Interviewer: How does a binder grip a surface crowded with acidic side chains, yet dotted with arginines and hydrophobic patches? That is the problem posed by this site on a SUKH superfamily protein from Actinomycetes.

The target: MRDIDALLTEIDEDEGLEPAATAADIDVLTPRFREVFGIDLPETIRNIWLRSDGVWVNGVHLYGTRDFEEGEQGRSVDTLGILESNERLLEGGHTIDSPLRFIGDVDDQLLAYDTSDNRWKLVDRTDWEPDDEEEDSHATCEELIRDVLESRV

The starting minibinder, 78 residues long: KERYRRPRGYYFAGQDISNEEIELPEGITIYIFIVIDRLRPKDPSLPEQIDIYIVIIIDKDGEIVKIPIKIVIYIPPQ

Predicted complex (target, then binder):
């Protein structure tokens, strides 16, 4: 199984990555990320952003440091920010009262951190429940992202 | 549960999210949450896609019913 760095290299060779975020831009958002997610920004996400400010390939969307429009600062497509996406999703889903915090989406599923059990999950876009409690739940951010990307790169 | 898979060779072309709250008599509130993802093919001979995810939440005095709806629209090439 390829690590995420190898997967990003294959994406770059095939389609190109988005422009990298700077460490300064990432550092600016980390206090708010901590407030929203209840944990420090995972090193996995930071390392992805330092190579590509979000990932947008083959039905996999990993959110970046902020919303960008196509063409803005070299973006090849419209891209979505992690904090802005959570603001929109949690505002719309406010009556669900969910412990989930989102880092991306794939097909008709969301990639989420579950603040109630500290696990990383794939959940349905509409009911925010996993299909399989074991297969759709991972101990680490890296395991979740690698699982999602491996079949798409 | 039946899973929709986004096709290969498509790129993300934007997202729209809307939500609405409708208050009705007798303690009924309806929430409508809609996410619309737009996908365009790299190959212009393939159809464009719009993925629409809807949750209708009906709250009657604290009793919650959720109705999920998923719609995929294919727009033929010009």
């Amino acid at each position: 199984m390829r690590d995420i760095d190898a997967l990003l290299t294959e994406i770059d060779e095939d389609e190109g990555l988005e422009p990298a975020a700077t460490a300064a831009d990432i550092d600016v958002l980390t206090p708010r990320f901590r407030e929203v997610f209840g944990i420090d920004l995972p090193e996995t996400i930071r390392n992805i952003w330092l190579r590509s400010d979000g990932v947008w390939v083959n039905g996999v969307h990993l959110y970046g440091t902020r919303d960008f429009e196509e063409g803005e600062q070299g973006r090849s497509v419209d891209t979505l920010g992690i904090l802005e996406s959570n603001e929109r999703l949690l505002e719309g889903g406010h009556t669900i009262d969910s412990p989930l915090r989102f880092i991306g989406d794939v097909d008709d599923q969301l990639l989420a951190y579950d603040t109630s059990d500290n696990r990383w999950k794939l959940v349905d876009r509409t009911d925010w429940e996993p299909d399989d409690e074991e297969e759709d739940s991972h101990a680490t951010c890296e395991e979740l992202i690698r699982d999602v990307l491996e079949s798409r790169v | 549960k039946e899973r929709y898979r986004r096709p290969r060779g498509y790129y993300f072309a934007g997202q729209d999210i809307s939500n609405e709250e409708i208050e009705l008599p007798e303690g009924i509130t309806i929430y409508i949450f809609i996410v619309i993802d737009r996908l365009r093919p790299k190959d212009p001979s393939l159809p464009e896609q719009i993925d629409i995810y809807i949750v209708i939440i009906i709250d009657k005095d604290g009793e919650i019913v959720k109705i999920p709806i998923k719609i995929v629209i294919y727009i033929p090439p010009q």

Designer: Every structure and binding outcome here comes from computation, not experiment. Each round makes substitutions in the template, the best binder so far, and is compared with it.

Interviewer: What does Gly14His do, in the binder's first strand?

Designer: The glycine only grazes target Asp78. Predicted binding is reduced. Histidine hydrogen-bonds to Asp78, but binder Phe12 loses its contact there and binder Arg6 its hydrogen bond to target His61. The new bond may not repay that disturbance.

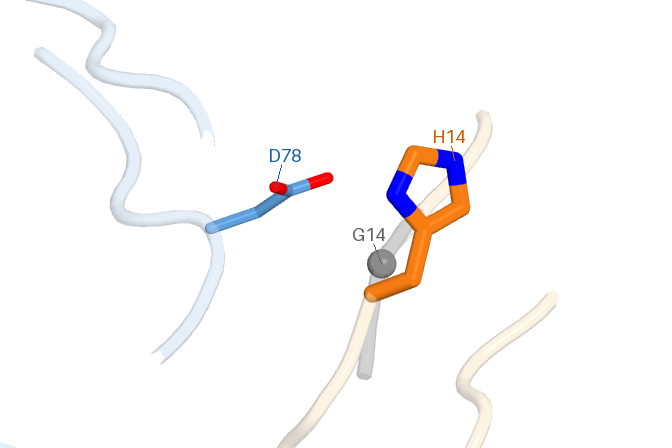
Gly14His beside target Asp78, with the old side chain gray, the new one orange and target residues blue. These views use one predicted model apiece and draw its polar contacts as dashes; only those that persist from model to model count as bonds in the text.

Interviewer: And Asp37Trp, in the second strand?

Designer: The aspartate forms a salt bridge with target Arg125, though it lies near target Asp105. The variant comes out far behind in the prediction, with no reliable pose. Lost charge, added bulk or both could be responsible.

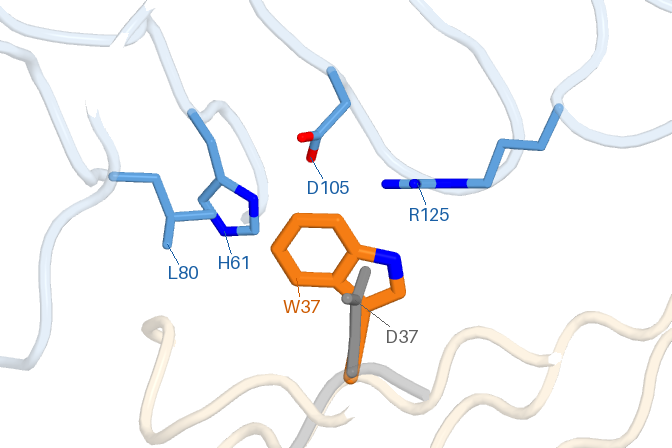
Asp37Trp with target His61, Leu80, Asp105 and Arg125.

Interviewer: What about Arg40Glu, further along that strand?

Designer: Arg40 pairs with target Glu70. Predicted affinity decreases sharply, and the binder's placement becomes uncertain. Reversing the charge probably turns attraction into repulsion.

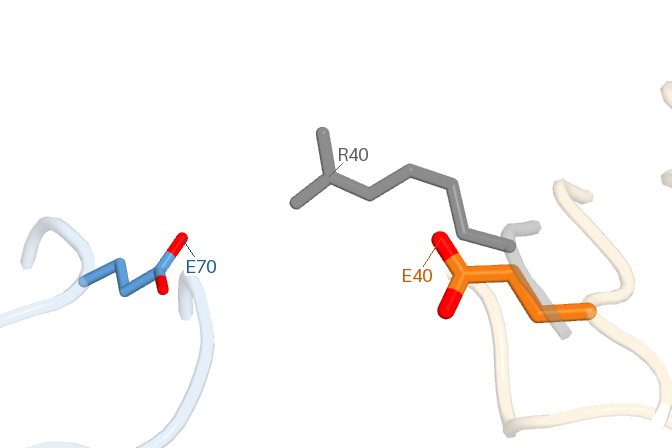
Arg40Glu laid onto the template's pose, with target Glu70.

Interviewer: How does Arg3Leu + Arg5Gln + Lys66Arg fare?

Designer: In the N-terminal loop, Arg3 forms salt bridges with target Asp108, Asp124 and Asp131, while Arg5 rests on target Asp107. Lys66, in the fourth strand, brushes target Asp127. The combination ranks worse and lacks a dependable pose. Losing Arg3's bridges is a plausible cause, but it isn't isolated.

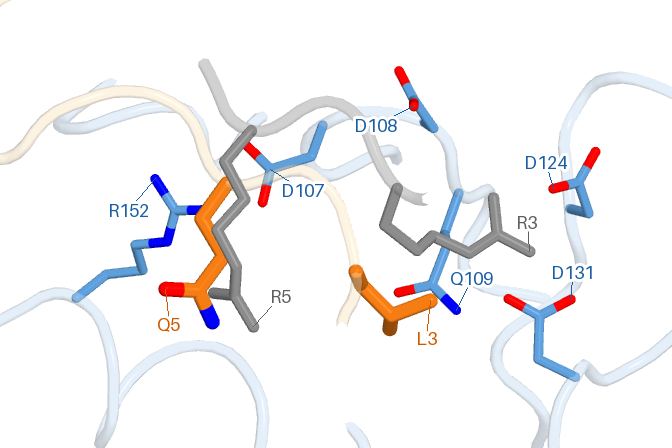
Arg3Leu + Arg5Gln with target Asp107, Asp108, Gln109, Asp124, Asp131 and Arg152.

Interviewer: And Gly9Arg + Phe12Tyr + Asn19Leu?

Designer: Gly9, in the loop, skims target Asn58. In the first strand, Phe12 nestles against target Trp56, His61, Asp78 and Leu80, and Asn19 touches target Gly92. This scores far below the template, without a convincing pose. Tyrosine's hydroxyl may not fit Phe12's niche, though any of the three could be responsible.

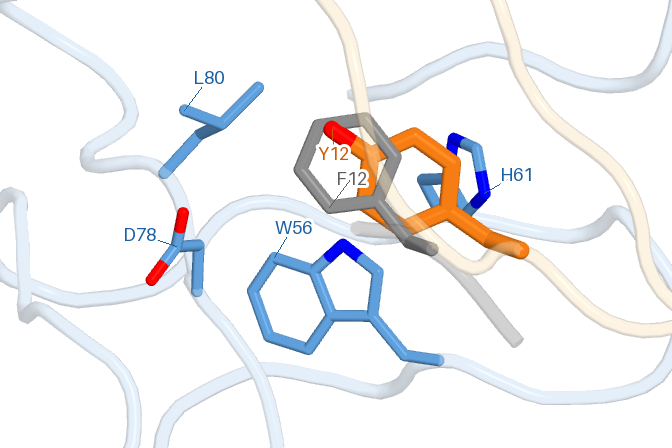
Phe12Tyr with target Trp56, His61, Asp78 and Leu80.

Interviewer: What happens with Tyr11Phe?

Designer: This first-strand tyrosine lies against target Val77. Predicted binding is essentially unchanged, so the template stays. Phenylalanine keeps that contact, suggesting the hydroxyl contributes little.

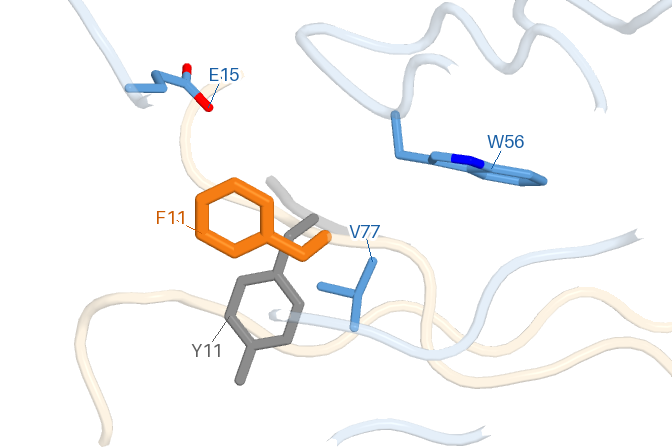
Tyr11Phe with target Glu15, Trp56 and Val77.

Interviewer: What about Asp37Asn?

Designer: This is again the partner of target Arg125. The variant ranks far worse, and no trustworthy pose emerges. Asparagine is about aspartate's size but neutral, so together with the tryptophan result, it points to the negative charge as what matters.

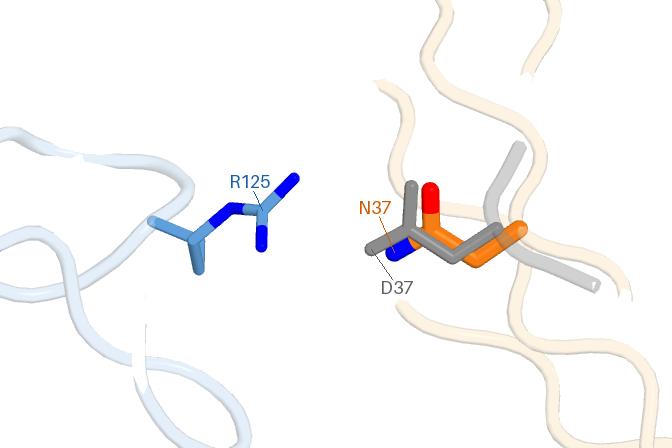
Asp37Asn laid onto the template's pose, with target Arg125.

Interviewer: And Pro68Asn, in the fourth strand?

Designer: The proline sits against target Thr126. Predicted affinity decreases steeply, leaving the pose in doubt. Proline's ring restrains the backbone, which may help shape this part of the binder.

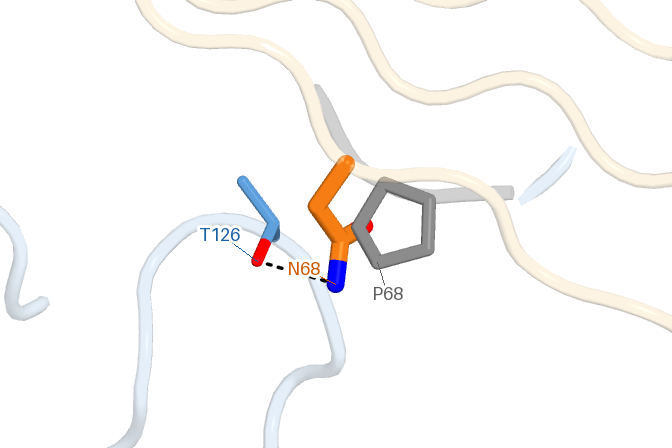
Pro68Asn beside target Thr126.

Interviewer: What does Asn19His do?

Designer: The asparagine touches target Gly92, just past a helix. The variant comes out far ahead in the prediction and becomes the template. Histidine covers target Glu91 as well as Gly92. Elsewhere, binder Phe33 reaches target Trp128, and binder Lys70 gains a salt bridge to target Asp124. The flat, polar ring may fit the helix end better and help seat the whole binder.

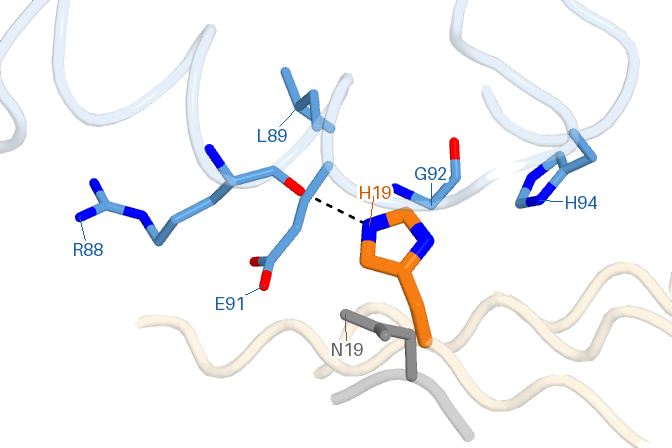
Asn19His with target Arg88, Leu89, Glu91, Gly92 and His94.

Interviewer: How about Tyr4Leu + Ile17Val + Val35Leu?

Designer: Tyr4, in the loop, contacts target Asp108, including through its backbone. First-strand Ile17 lies on target Arg88 and Leu89, and second-strand Val35 hardly reaches target Arg125. The set scores below the template. Leu4 keeps hold of Asp108 and Leu35 meets Arg125, but Val17 misses Leu89, and binder Phe33 leaves target Trp128. The lost hydrophobic packing may outweigh the gains.

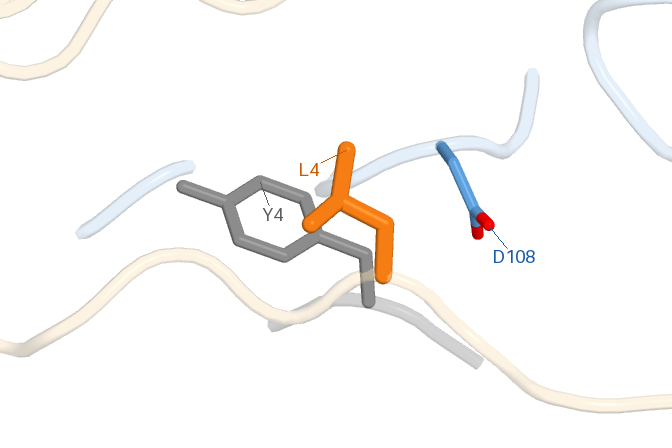
Tyr4Leu with target Asp108.

Interviewer: And Tyr11Arg?

Designer: The tyrosine's contact is target Val77. Predicted binding is improved, and the template takes on Arg11. It still lies against Val77, while adding a salt bridge to target Glu70 and a hydrogen bond to the backbone of target Ser76. Its long stem apparently replaces the ring's packing while its charged tip finds polar partners.

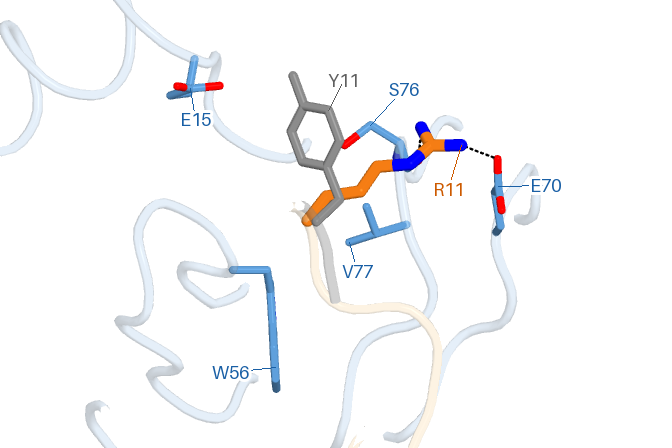
Tyr11Arg with target Glu15, Trp56, Glu70, Ser76 and Val77.

Interviewer: What comes of Arg5Asn + Arg8His + Tyr10Ile?

Designer: In this template, Arg5 and Arg8 hydrogen-bond to the backbones of target Ser151 and Arg152, respectively. Tyr10, in the first strand, grazes target Val57 and Asn58. The trio ranks far worse, with no credible pose. Shorter side chains may fail to reach those backbone groups, and the loop loses positive charge, but the effects can't be separated.

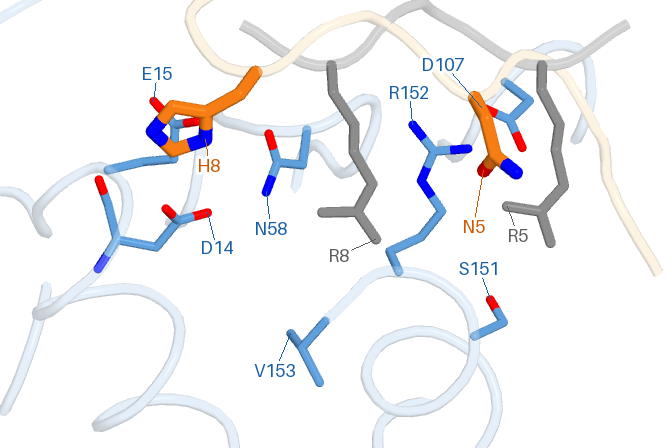
Arg5Asn + Arg8His laid onto the template's pose, with target Asp14, Glu15, Asn58, Asp107, Ser151, Arg152 and Val153.

Interviewer: And Glu26Asn + Val55Leu + Glu63Lys?

Designer: Neither glutamate has a lasting target contact, while third-strand Val55 touches target Thr126. Predicted affinity increases, and all three enter the template. Leu55 stays on Thr126, and the other two remain out of steady contact. The backbones of binder Tyr10 and Gly14 gain hydrogen bonds to target Trp56 and Asp78, while binder Arg6 trades some hydrogen bonding for packing on Trp56. Shedding negative charge may suit this acidic target, but no single substitution can take the credit.

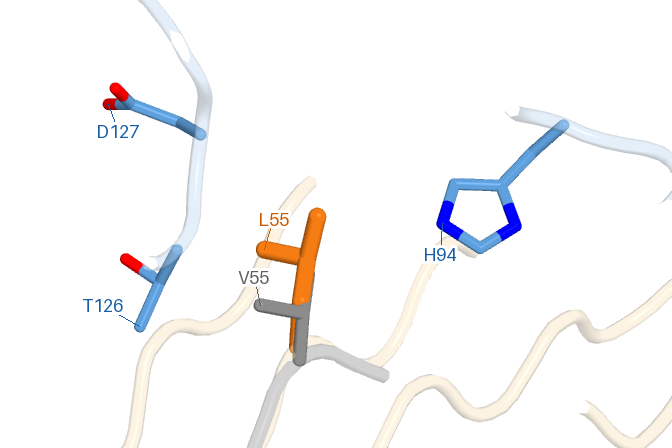
Val55Leu with target His94, Thr126 and Asp127.

Interviewer: What about Tyr4Asn?

Designer: Tyr4 leans on target Asp108 and hydrogen-bonds to it through its own backbone. The variant scores level with the template and isn't kept. Asparagine preserves both contacts, as leucine did, so the ring seems dispensable.

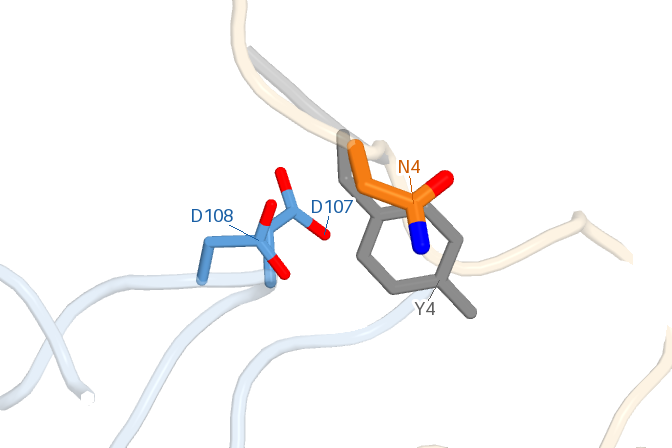
Tyr4Asn with target Asp107 and Asp108.

Interviewer: And Leu55His?

Designer: Leucine rests on target Thr126. Predicted binding is about the same, so leucine stays. Histidine hydrogen-bonds to Thr126's backbone and reaches target Asp127, but binder Tyr4 loses its backbone bond to target Asp108. These changes may cancel.

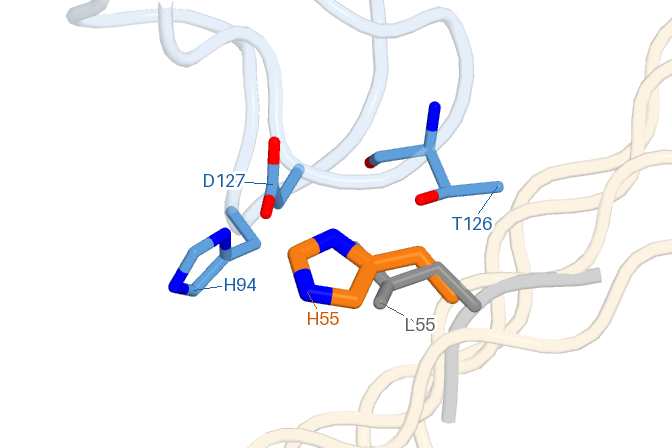
Leu55His with target His94, Thr126 and Asp127.

Interviewer: What does Ala13Leu do, in the first strand?

Designer: Alanine scarcely meets target Asp78. The variant ranks about equally, and the template stands. Leucine makes no closer contact, so its extra bulk seems to go unused.

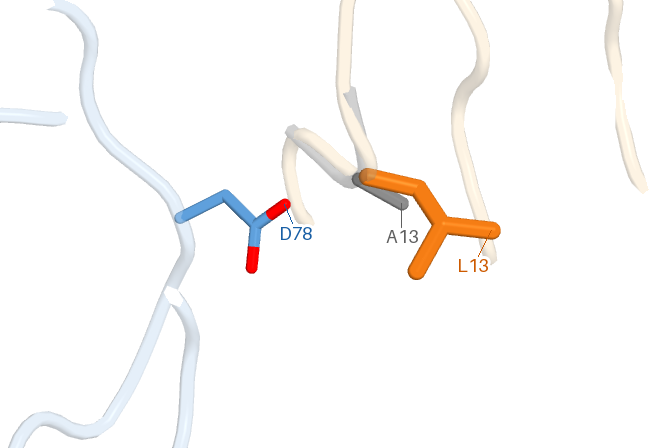
Ala13Leu beside target Asp78.

Interviewer: How does Arg6Met fare?

Designer: This loop arginine touches target Trp56, Gly59 and Asp107, hydrogen-bonds to Gly59's backbone and forms a salt bridge with target Asp105. Predicted binding is reduced. Methionine keeps the Gly59 packing and a backbone bond to Asp107, but loses the rest, and the backbone bonds of binder Tyr10 and Gly14 disappear too. A long side chain evidently isn't enough without the charged tip.

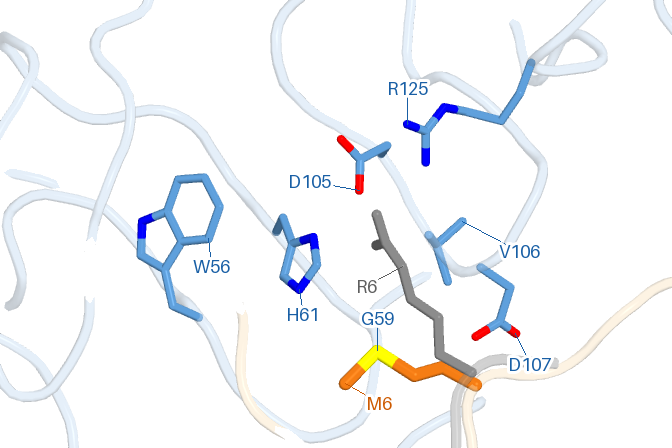
Arg6Met with target Trp56, Gly59, His61, Asp105, Val106, Asp107 and Arg125.

Interviewer: And Pro68Ala?

Designer: By now the proline only brushes target Thr126. Alanine comes out behind in the prediction. It sits closer against Thr126, yet binder Tyr10 and Gly14 lose their backbone bonds to the target, and Arg6 rearranges. With asparagine also ranking worse, proline's value probably lies in shaping the binder.

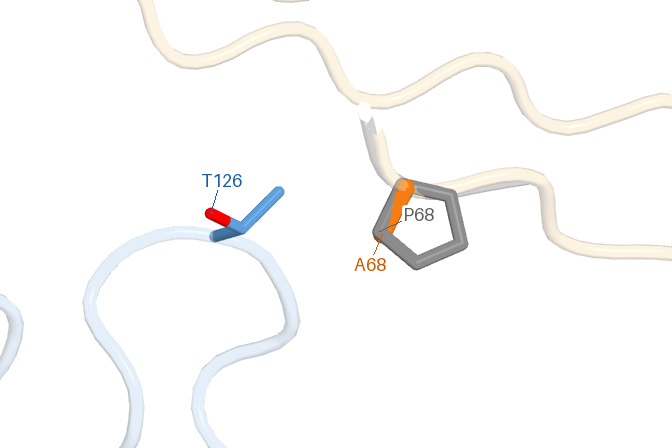
Pro68Ala beside target Thr126.

Interviewer: Which design leads overall?

Designer: The one carrying Tyr11Arg + Asn19His + Glu26Asn + Val55Leu + Glu63Lys. It ranks far better than the start, with a confidently predicted interface.

Its sequence: KERYRRPRGYRFAGQDISHEEIELPNGITIYIFIVIDRLRPKDPSLPEQIDIYILIIIDKDGKIVKIPIKIVIYIPPQ

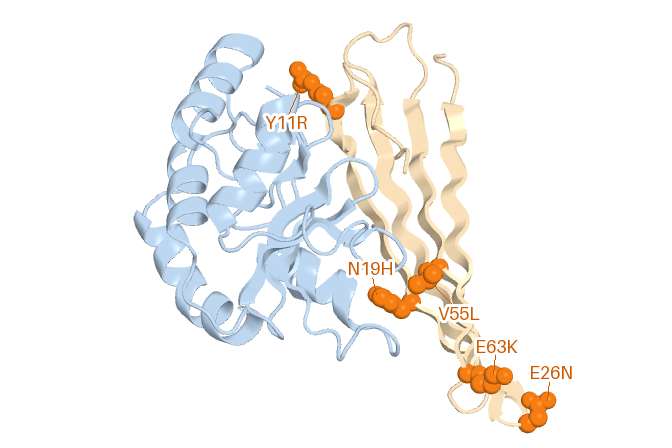
The final complex, with the target pale blue, the binder pale orange and side chains that differ from the start as orange spheres.

Interviewer: So what does this target want from a binder?

Designer: The predictions favor charges matched locally: binder Arg6 facing target Asp105, Arg40 facing Glu70, and the negative Asp37 facing Arg125. Binder Arg3 spans target Asp108, Asp124 and Asp131, though it is never changed alone.

They also favor histidine at binder position 19, against target Glu91 and Gly92, and arginine at 11, which keeps its contacts with target Ser76 and Val77 in the final model, though not the Glu70 bridge. Binder Phe12, Ile17 and Phe33 supply hydrophobic packing around target Trp56, Leu80, Leu89 and Trp128, but their individual worth is untested.

Binder positions 4, 13 and 55 tolerate some variety. The predictions argue against neutralizing or reversing the matched charges, replacing binder Pro68, or putting histidine in place of Gly14, even when the replacement gains a contact of its own.